The target is an AraC effector-binding domain-containing protein from an unclassified Treponema, possibly a single domain of it: MKPFEISEAEFPEETVLSIRTKDSLGAIGKHIGGLFAMAASKGLKPAGPVFAVYYEKPVNPSSVDYSIYLPVEGNAEELDKHEDFGGEHCLKLRVKGSYSRFTEAYAALEAEFAKRKLEMAGPPREVYVRGPIFGFLTFIPTMITDIYFPIKG

The starting design is a 68-residue minibinder: LTERERRVGDVLSRTMKEYKGPFRSVDEFIRYVRENYPELSEEDYELPRRVAELLGVEGLNEFRYLVR

Computed backbone of the complex, before any changes:
């Protein structure tokens, strides 16, 4: 397995539609689909990739406390604000490929936090980046997920 | 989230687990939904169509990577 690249990054403030739930991880697609349906119902345009905030480690993947957020164009006063983790800086890790690599990715971020003697400012965020595939040849769709661990400053 | 919005999320999620190939167009997706969810009313097909249009065919096919 190739090692993960970890960098420092800021998590931006965004206007979002949101759902907070305690549900299986397997239901996440249903909840994401619901947010896109809500955006369509309200005539709102998505403004960025969907992200999730996990408030607990998924020890029991059939019942996990998490929120799903869809950034949208619009007035923040009329929409749920995304919950900010309070910290200004994060360690960011980009995962290319399937969700099977996420356990190793989280372990890598935890190890880097321990190595740098950093503390978590809040729960991790998973940003489901679906960047366009560019080139004159069509490539197999590539999953890209950015995982952010907020740093207590 | 309304019940209609939850239902669309369910339809989209199930469709991406059931349909094994990529959709070539939004119309192909809607045809699949009509054929496989005949219990929906014509008004109920409007919202899945609008979602697919927001995503586009590329976004629609990439959605399966968000479904677990």
């Amino acid at each position: 397995m190739k090692p993960f690249e970890i960098s420092e990054a800021e998590f931006p403030e965004e206007t979002v539609l949101s759902i907070r739930t305690k549900d299986s991880l397997g239901a996440i697609g249903k909840h994401i689909g619901g947010l896109f349906a809500m955006a369509a119902s309200k005539g709102l345009k998505p403004a960025g990739p969907v992200f999730a905030v996990y408030y607990e480690k998924p020890v029991n993947p059939s019942s996990v406390d998490y929120s799903i957020y869809l950034p949208v164009e619009g007035n923040a006063e009329e929409l749920d604000k995304h919950e900010d983790f309070g910290g200004e800086h994060c360690l960011k890790l980009r995962v290319k490929g399937s969700y099977s690599r996420f356990t190793e990715a989280y372990a890598a971020l935890e190890a880097e936090f321990a190595k740098r003697k950093l503390e978590m400012a809040g729960p991790p965020r998973e940003v489901y980046v679906r960047g366009p595939i560019f080139g004159f040849l069509t490539f197999i769709p590539t999953m890209i997920t950015d995982i952010y661990f907020p740093i207590k400053g | 989230l309304t019940e209609r919005e939850r239902r669309v999320g369910d339809v989209l999620s199930r469709t991406m687990k059931e349909y094994k190939g990529p959709f070539r167009s939004v119309d192909e997706f809607i045809r699949y939904v009509r054929e496989n969810y005949p219990e929906l009313s014509e008004e109920d097909y409007e919202l899945p169509r609008r979602v697919a249009e927001l995503l586009g065919v590329e976004g629609l096919n990439e959605f399966r990577y968000l479904v677990r």

The site centres on a helical stretch of the target, where small residues (Gly33, Gly34, Ala37, Ala40) lie beside the larger, hydrophobic Ile32, Phe36 and Met38. Binder helices 1 and 3 cover this stretch, while helix 4 also reaches target Tyr128, Arg130 and Pro141. All structures and binding effects described here are computed, not measured. Each round mutates the running best, which is initially the starting design.

## Round 1

Leu47Gln, Phe63His and Leu66Phe together give a large predicted loss. The original side chains cover target Ile32, Gly33, Ala37, Ala40, Ser41 and Tyr128, whereas the variant cannot be placed reliably. Adding polarity against this mostly nonpolar surface may be responsible, but no mutation is isolated.

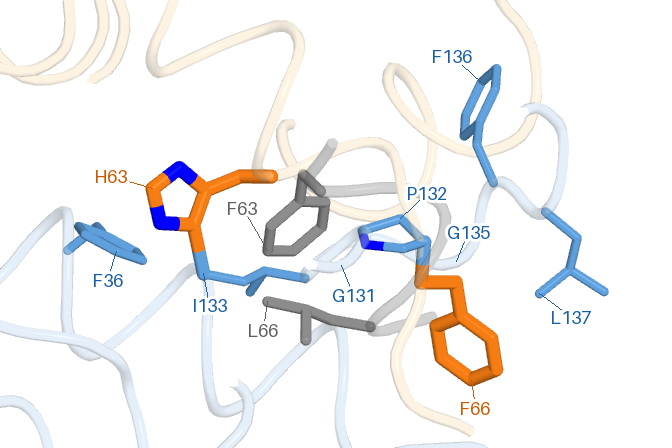
Leu66Phe and Phe63His with target Phe36, Pro132 and Ile133; old side chains are gray, new ones orange and target residues blue. These views use one predicted model apiece and draw its polar contacts as dashes; the discussion ignores those that don't recur across predictions.

## Round 2

Tyr65Phe is predicted to be tolerated, leaving the running best unchanged. Either residue rests against target Pro141 and Met143 and makes a backbone hydrogen bond to target Tyr99, so the hydroxyl appears dispensable.

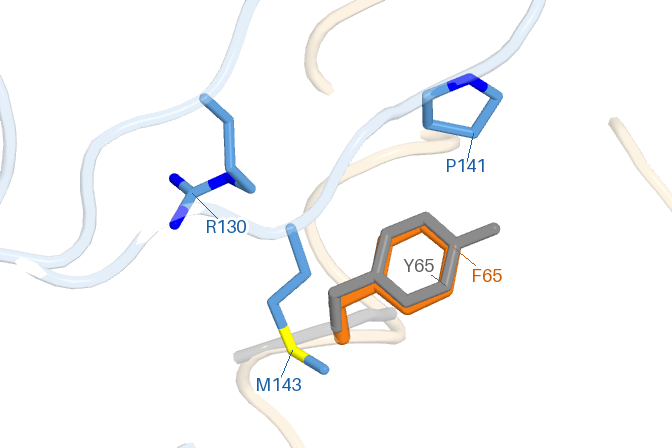
Tyr65Phe with target Arg130, Pro141 and Met143.

## Round 3

Predicted affinity falls with Gly9Ala, which is discarded. Binder Gly9, in helix 1, grazes target Gly29, Lys30, Gly33 and Gly34. With alanine the pose shifts, and binder Asp10 and Ser13 lose their packing against target Lys30. The helices probably approach too closely to admit a methyl group.

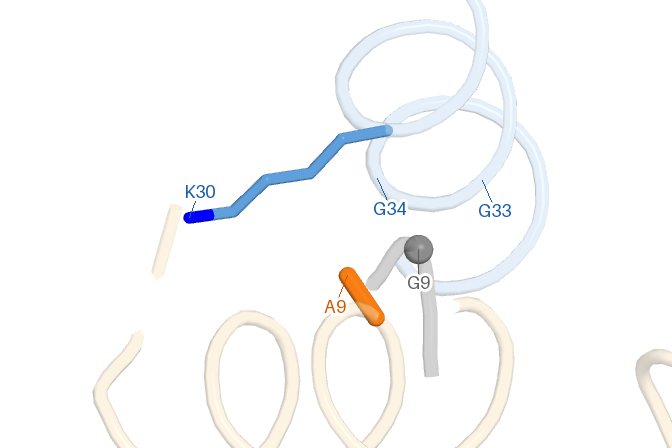
Gly9Ala with target Lys30, Gly33 and Gly34.

## Round 4

Phe63Met makes little predicted difference and is not adopted. The helix 4 ring lies against target Ile32 and Gly33, while methionine only brushes these residues and target Phe36. A flexible hydrophobic side chain seems adequate here despite the lighter contact.

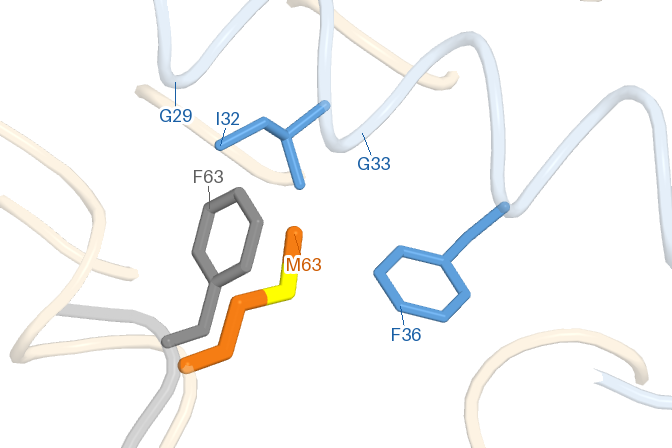
Phe63Met with target Ile32, Gly33 and Phe36.

## Round 5

The pair Leu66Ile and Arg68Phe is predicted to be severely damaging, and no dependable pose emerges. Beforehand, binder Leu66 contacts target Ile32 and Tyr128, and the binder's terminal Arg68 forms a salt bridge with target Glu126. Phenylalanine cannot supply that charge, which may contribute to the loss.

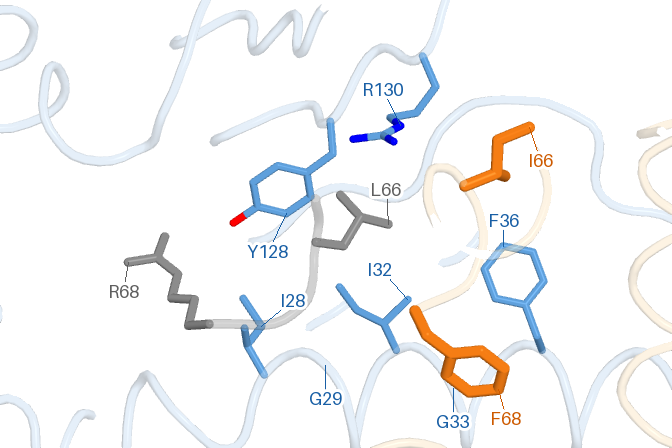
Arg68Phe and Leu66Ile, overlaid on the earlier pose, with target Ile28, Ile32 and Tyr128.

## Round 6

A variant carrying Leu47Pro, Phe63Ile and Arg68Gln underperforms heavily in silico. Its placement is too uncertain for new contacts to be assigned. Proline may distort helix 3 where leucine meets target Ala37, Ala40 and Ser41, but the simultaneous removal of a ring and a charge leaves the cause open.

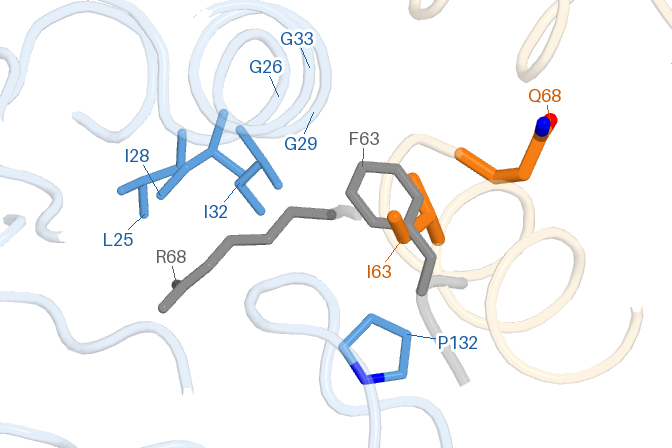
Phe63Ile and Arg68Gln with target Leu25, Ile28, Ile32 and Gly33.

## Round 7

Predicted affinity rises with Leu12Phe and Leu54Met, and both enter the running best. In helix 3, Met54 retains target Ala40 and Pro46 and exchanges target Ala39 for Phe36, plausibly through its longer reach. In helix 1, Phe12 loses leucine's steady contact with target Gly33. Binder Arg68 also gains a hydrogen bond to target Tyr128. The contacts point toward methionine, although this round does not separate the mutations.

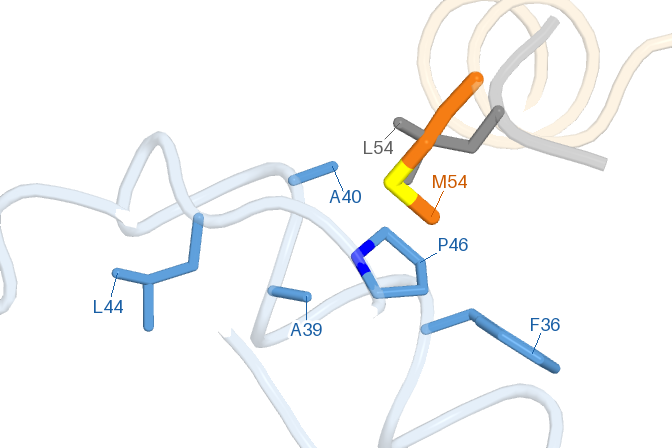
Leu54Met with target Phe36, Ala39, Ala40 and Pro46.

## Round 8

Arg6Glu, Lys17Arg and Pro48Leu yield a predicted gain and are carried forward. None of the new side chains contacts the target consistently, and of the old ones only Lys17 skims target Gly26. Elsewhere, binder Met54 gains target Ala39, while binder Phe63 loses target Gly33. These mixed changes do not explain the result.

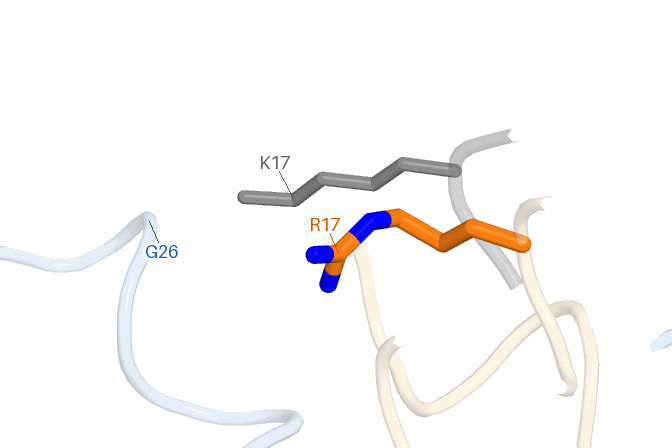
Lys17Arg with target Gly26.

## Round 9

The reversion Phe12Leu is predicted to be advantageous and becomes the running best. Both side chains touch target Gly33 only lightly, but the surroundings change. Binder Ser13 and Phe63 regain target Lys30 and Gly33, respectively, and binder Arg17 hydrogen-bonds to the backbone of target Gly26. The smaller leucine may let helix 1 settle better, which also suggests that Met54 supplies the gain in round 7.

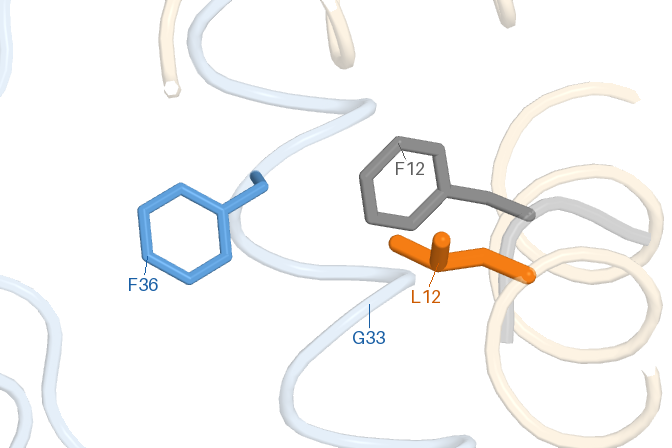
Phe12Leu with target Gly33 and Phe36.

## Round 10

With Val8Met and Arg50Phe, predicted affinity falls sharply. Met8 preserves valine's contact with target Ala37. In helix 3, however, Phe50 gives up arginine's hydrogen bond to the backbone of target Ala40, along with most of its packing there. Binder Ser13 and Tyr65 also lose hydrogen bonds. The missing polar contacts are a likely cause, though added bulk at position 8 may contribute.

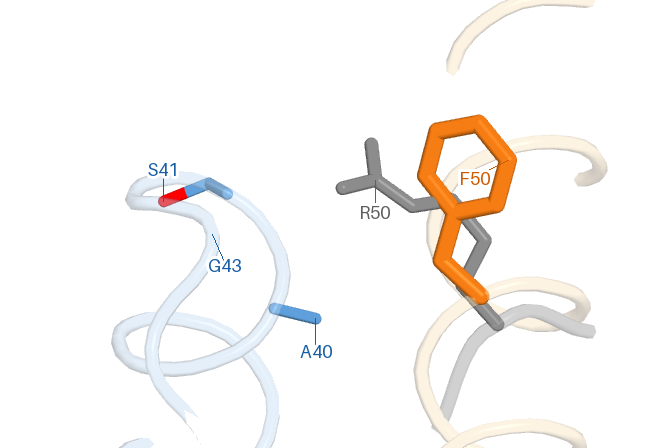
Arg50Phe with target Ala40, Ser41 and Gly43.

## Round 11

Combining Leu1Asp, Val8Ile and Gly9Ala produces a large predicted loss. Asp1 abandons leucine's contacts with target Ile19, Gly34 and Met38, and Ile8 scarcely meets target Ala37. As in round 3, the pose shifts and binder Asp10 leaves target Lys30, so crowding by Ala9 probably accounts for part of the effect.

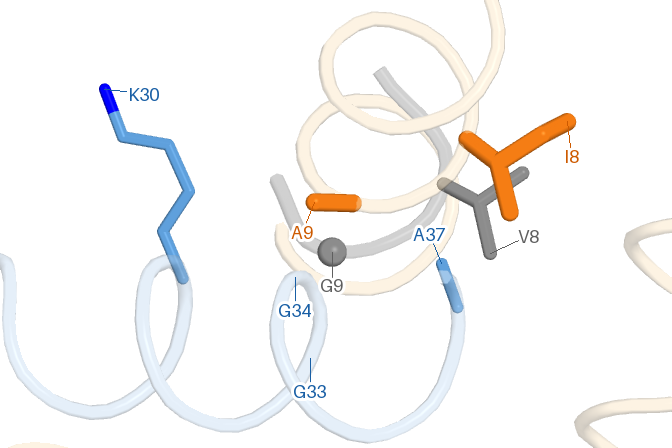
Gly9Ala and Val8Ile with target Lys30, Gly33, Gly34 and Ala37.

## Round 12

Arg17Lys, Leu55Met and Glu62Asp are jointly neutral in silico and are not retained. Lys17 keeps the hydrogen bond to the backbone of target Gly26, and Met55 keeps the contact with target Phe36. The shorter Asp62 has a looser hold on target Gly131. Each mutation conserves charge or hydrophobic character, which may explain the tolerance.

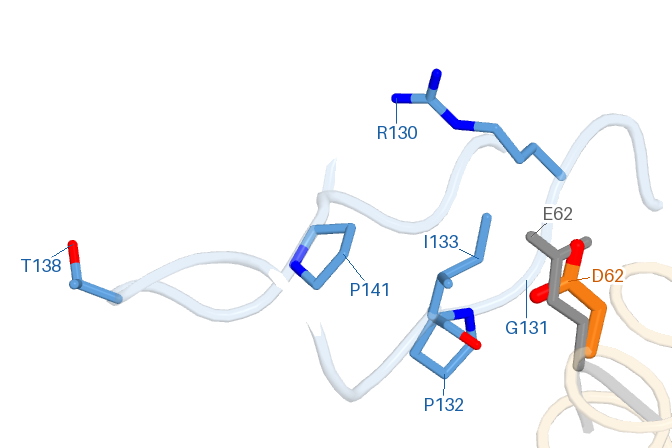
Glu62Asp with target Arg130, Gly131, Pro132 and Ile133.

## Round 13

Val51Ile, Glu58Arg and Glu62Asp leave predicted affinity about level, so the running best stands. Ile51 still covers target Phe36 and Ala37, and Asp62 still meets target Gly131. Binder position 58, previously without a stable contact, now places a positive charge near target Arg130. Any repulsion is apparently small or offset.

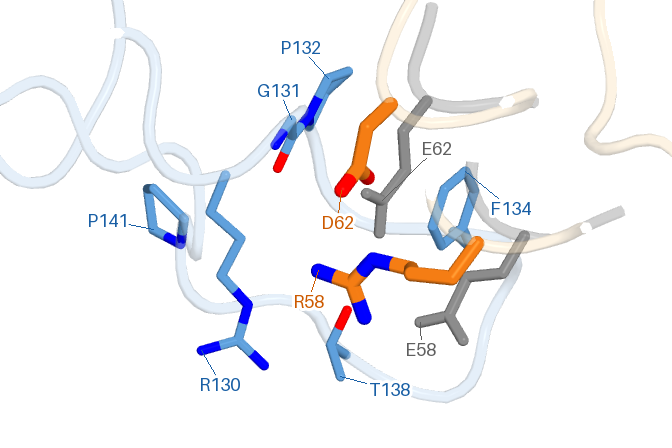
Glu62Asp and Glu58Arg with target Arg130 and Gly131.

## Round 14

The variant with Met54Arg and Leu66Ile underperforms in silico. Ile66 maintains leucine's contacts with target Ile32 and Tyr128, whereas Arg54 keeps target Ala40 but trades target Ala39 and Pro46 for Gly43. A charged side chain probably suits this nonpolar patch less well, although a cost from isoleucine cannot be excluded.

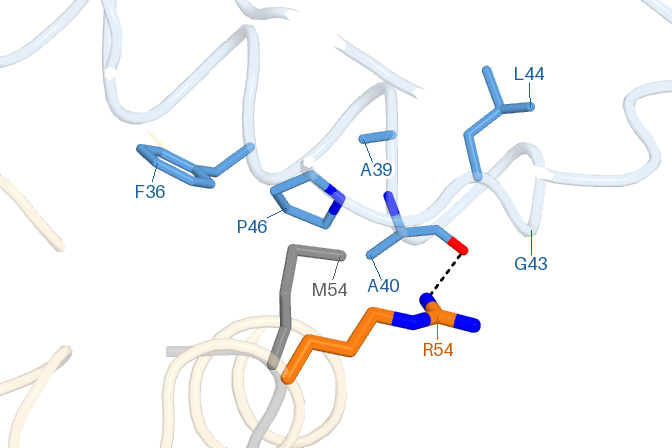
Met54Arg with target Ala39, Ala40, Gly43 and Pro46.

## Round 15

Together, Leu1Lys, Glu5Phe and Tyr65Met outperform the running best in silico, and all are kept. In helix 1, Phe5 stays against target Ala37 and Met38 and replaces glutamate's hydrogen bond to target Ser41 with packing. Lys1 loses leucine's contacts, and Met65 rests on target Pro141 without the earlier backbone hydrogen bond to target Tyr99. Binder Leu12, Leu47 and Met54 gain target Gly33, Ala37 and Lys45, respectively, though binder Ser13 and Leu66 shed contacts. Better nonpolar coverage of the target helix may outweigh the losses.

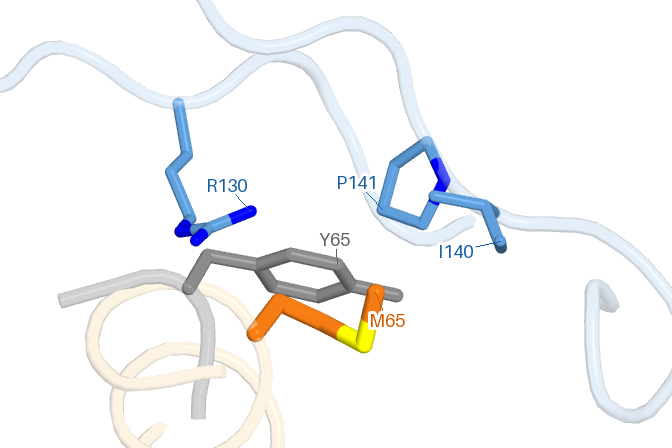
Tyr65Met, with the old binder overlaid on the new pose, and target Arg130, Ile140 and Pro141.

## Round 16

Pro22Gln, Met54Glu and Met65Gln are predicted to be strongly damaging as a set. Glu54 forms a salt bridge with target Lys45 but gives up target Phe36, Ala39 and Ala40. Gln65 exchanges packing against target Pro141 for a hydrogen bond to target Arg130, and binder loop position 22 has no lasting contact either way. The new polar interactions seem unable to repay the lost hydrophobic burial.

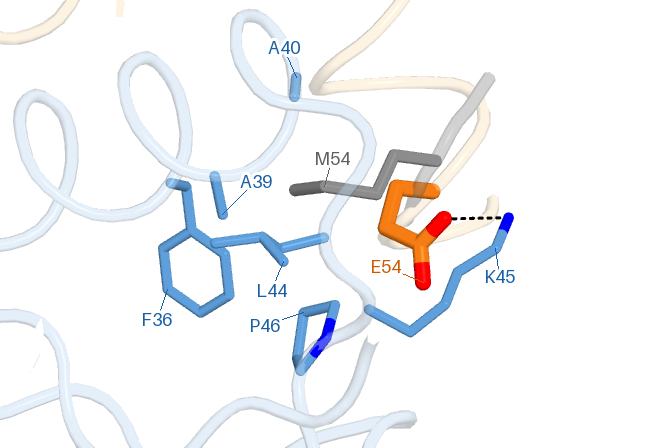
Met54Glu with target Phe36, Ala40, Lys45 and Pro46.

## Round 17

Phe5Glu with Asp10Glu brings a predicted loss and is not adopted. Glu5 keeps the same target neighbours and restores the hydrogen bond to target Ser41, while Glu10 remains against target Lys30. Binder Lys1 and Ser13 gain contacts, but binder Leu47 and Met54 lose target Ala37 and Lys45. This fits a preference for a nonpolar residue at position 5, without isolating it from position 10.

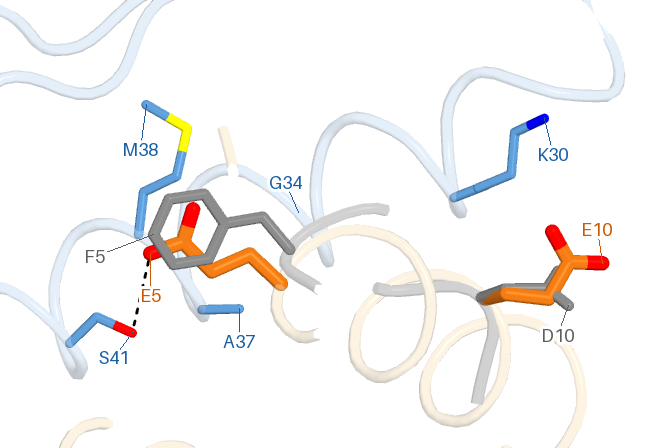
Phe5Glu and Asp10Glu with target Lys30, Ala37, Met38 and Ser41.

## Final design and target preferences

The overall best comes from round 15, with a confidently modelled interface and a large predicted gain over the start. It carries Leu1Lys, Glu5Phe, Arg6Glu, Lys17Arg, Pro48Leu, Leu54Met and Tyr65Met.

Final sequence: KTERFERVGDVLSRTMREYKGPFRSVDEFIRYVRENYPELSEEDYELLRRVAEMLGVEGLNEFRMLVR

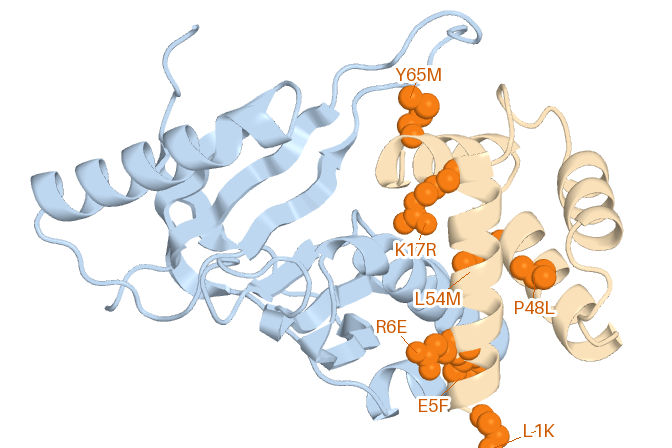
The final complex, with the target pale blue, the binder pale orange and side chains that differ from the start as orange spheres.

The predictions favor a close, largely hydrophobic fit around the target helix. On binder helix 1, this means Phe5 and Val8 over target Ala37, glycine at position 9, and leucine rather than phenylalanine at position 12. On helix 3, Leu47, Val51 and Leu55 cover the surface around target Phe36 and Ala37, while a flexible, uncharged Met54 spans target Phe36 and Pro46. Helix 4 adds phenylalanine or methionine at position 63 near target Ile32, Met65 against target Pro141, and Leu66 against target Tyr128.

The favored polar contacts reach the target backbone, from binder Arg50 to target Ala40 and from arginine or lysine at binder position 17 to target Gly26. The predictions argue most directly against enlarging binder Gly9. With less certainty, because the mutations come in groups, they also disfavor charge at position 54, loss of arginine at 50 or 68, and polar replacements on the hydrophobic face, even where these add a salt bridge or hydrogen bond.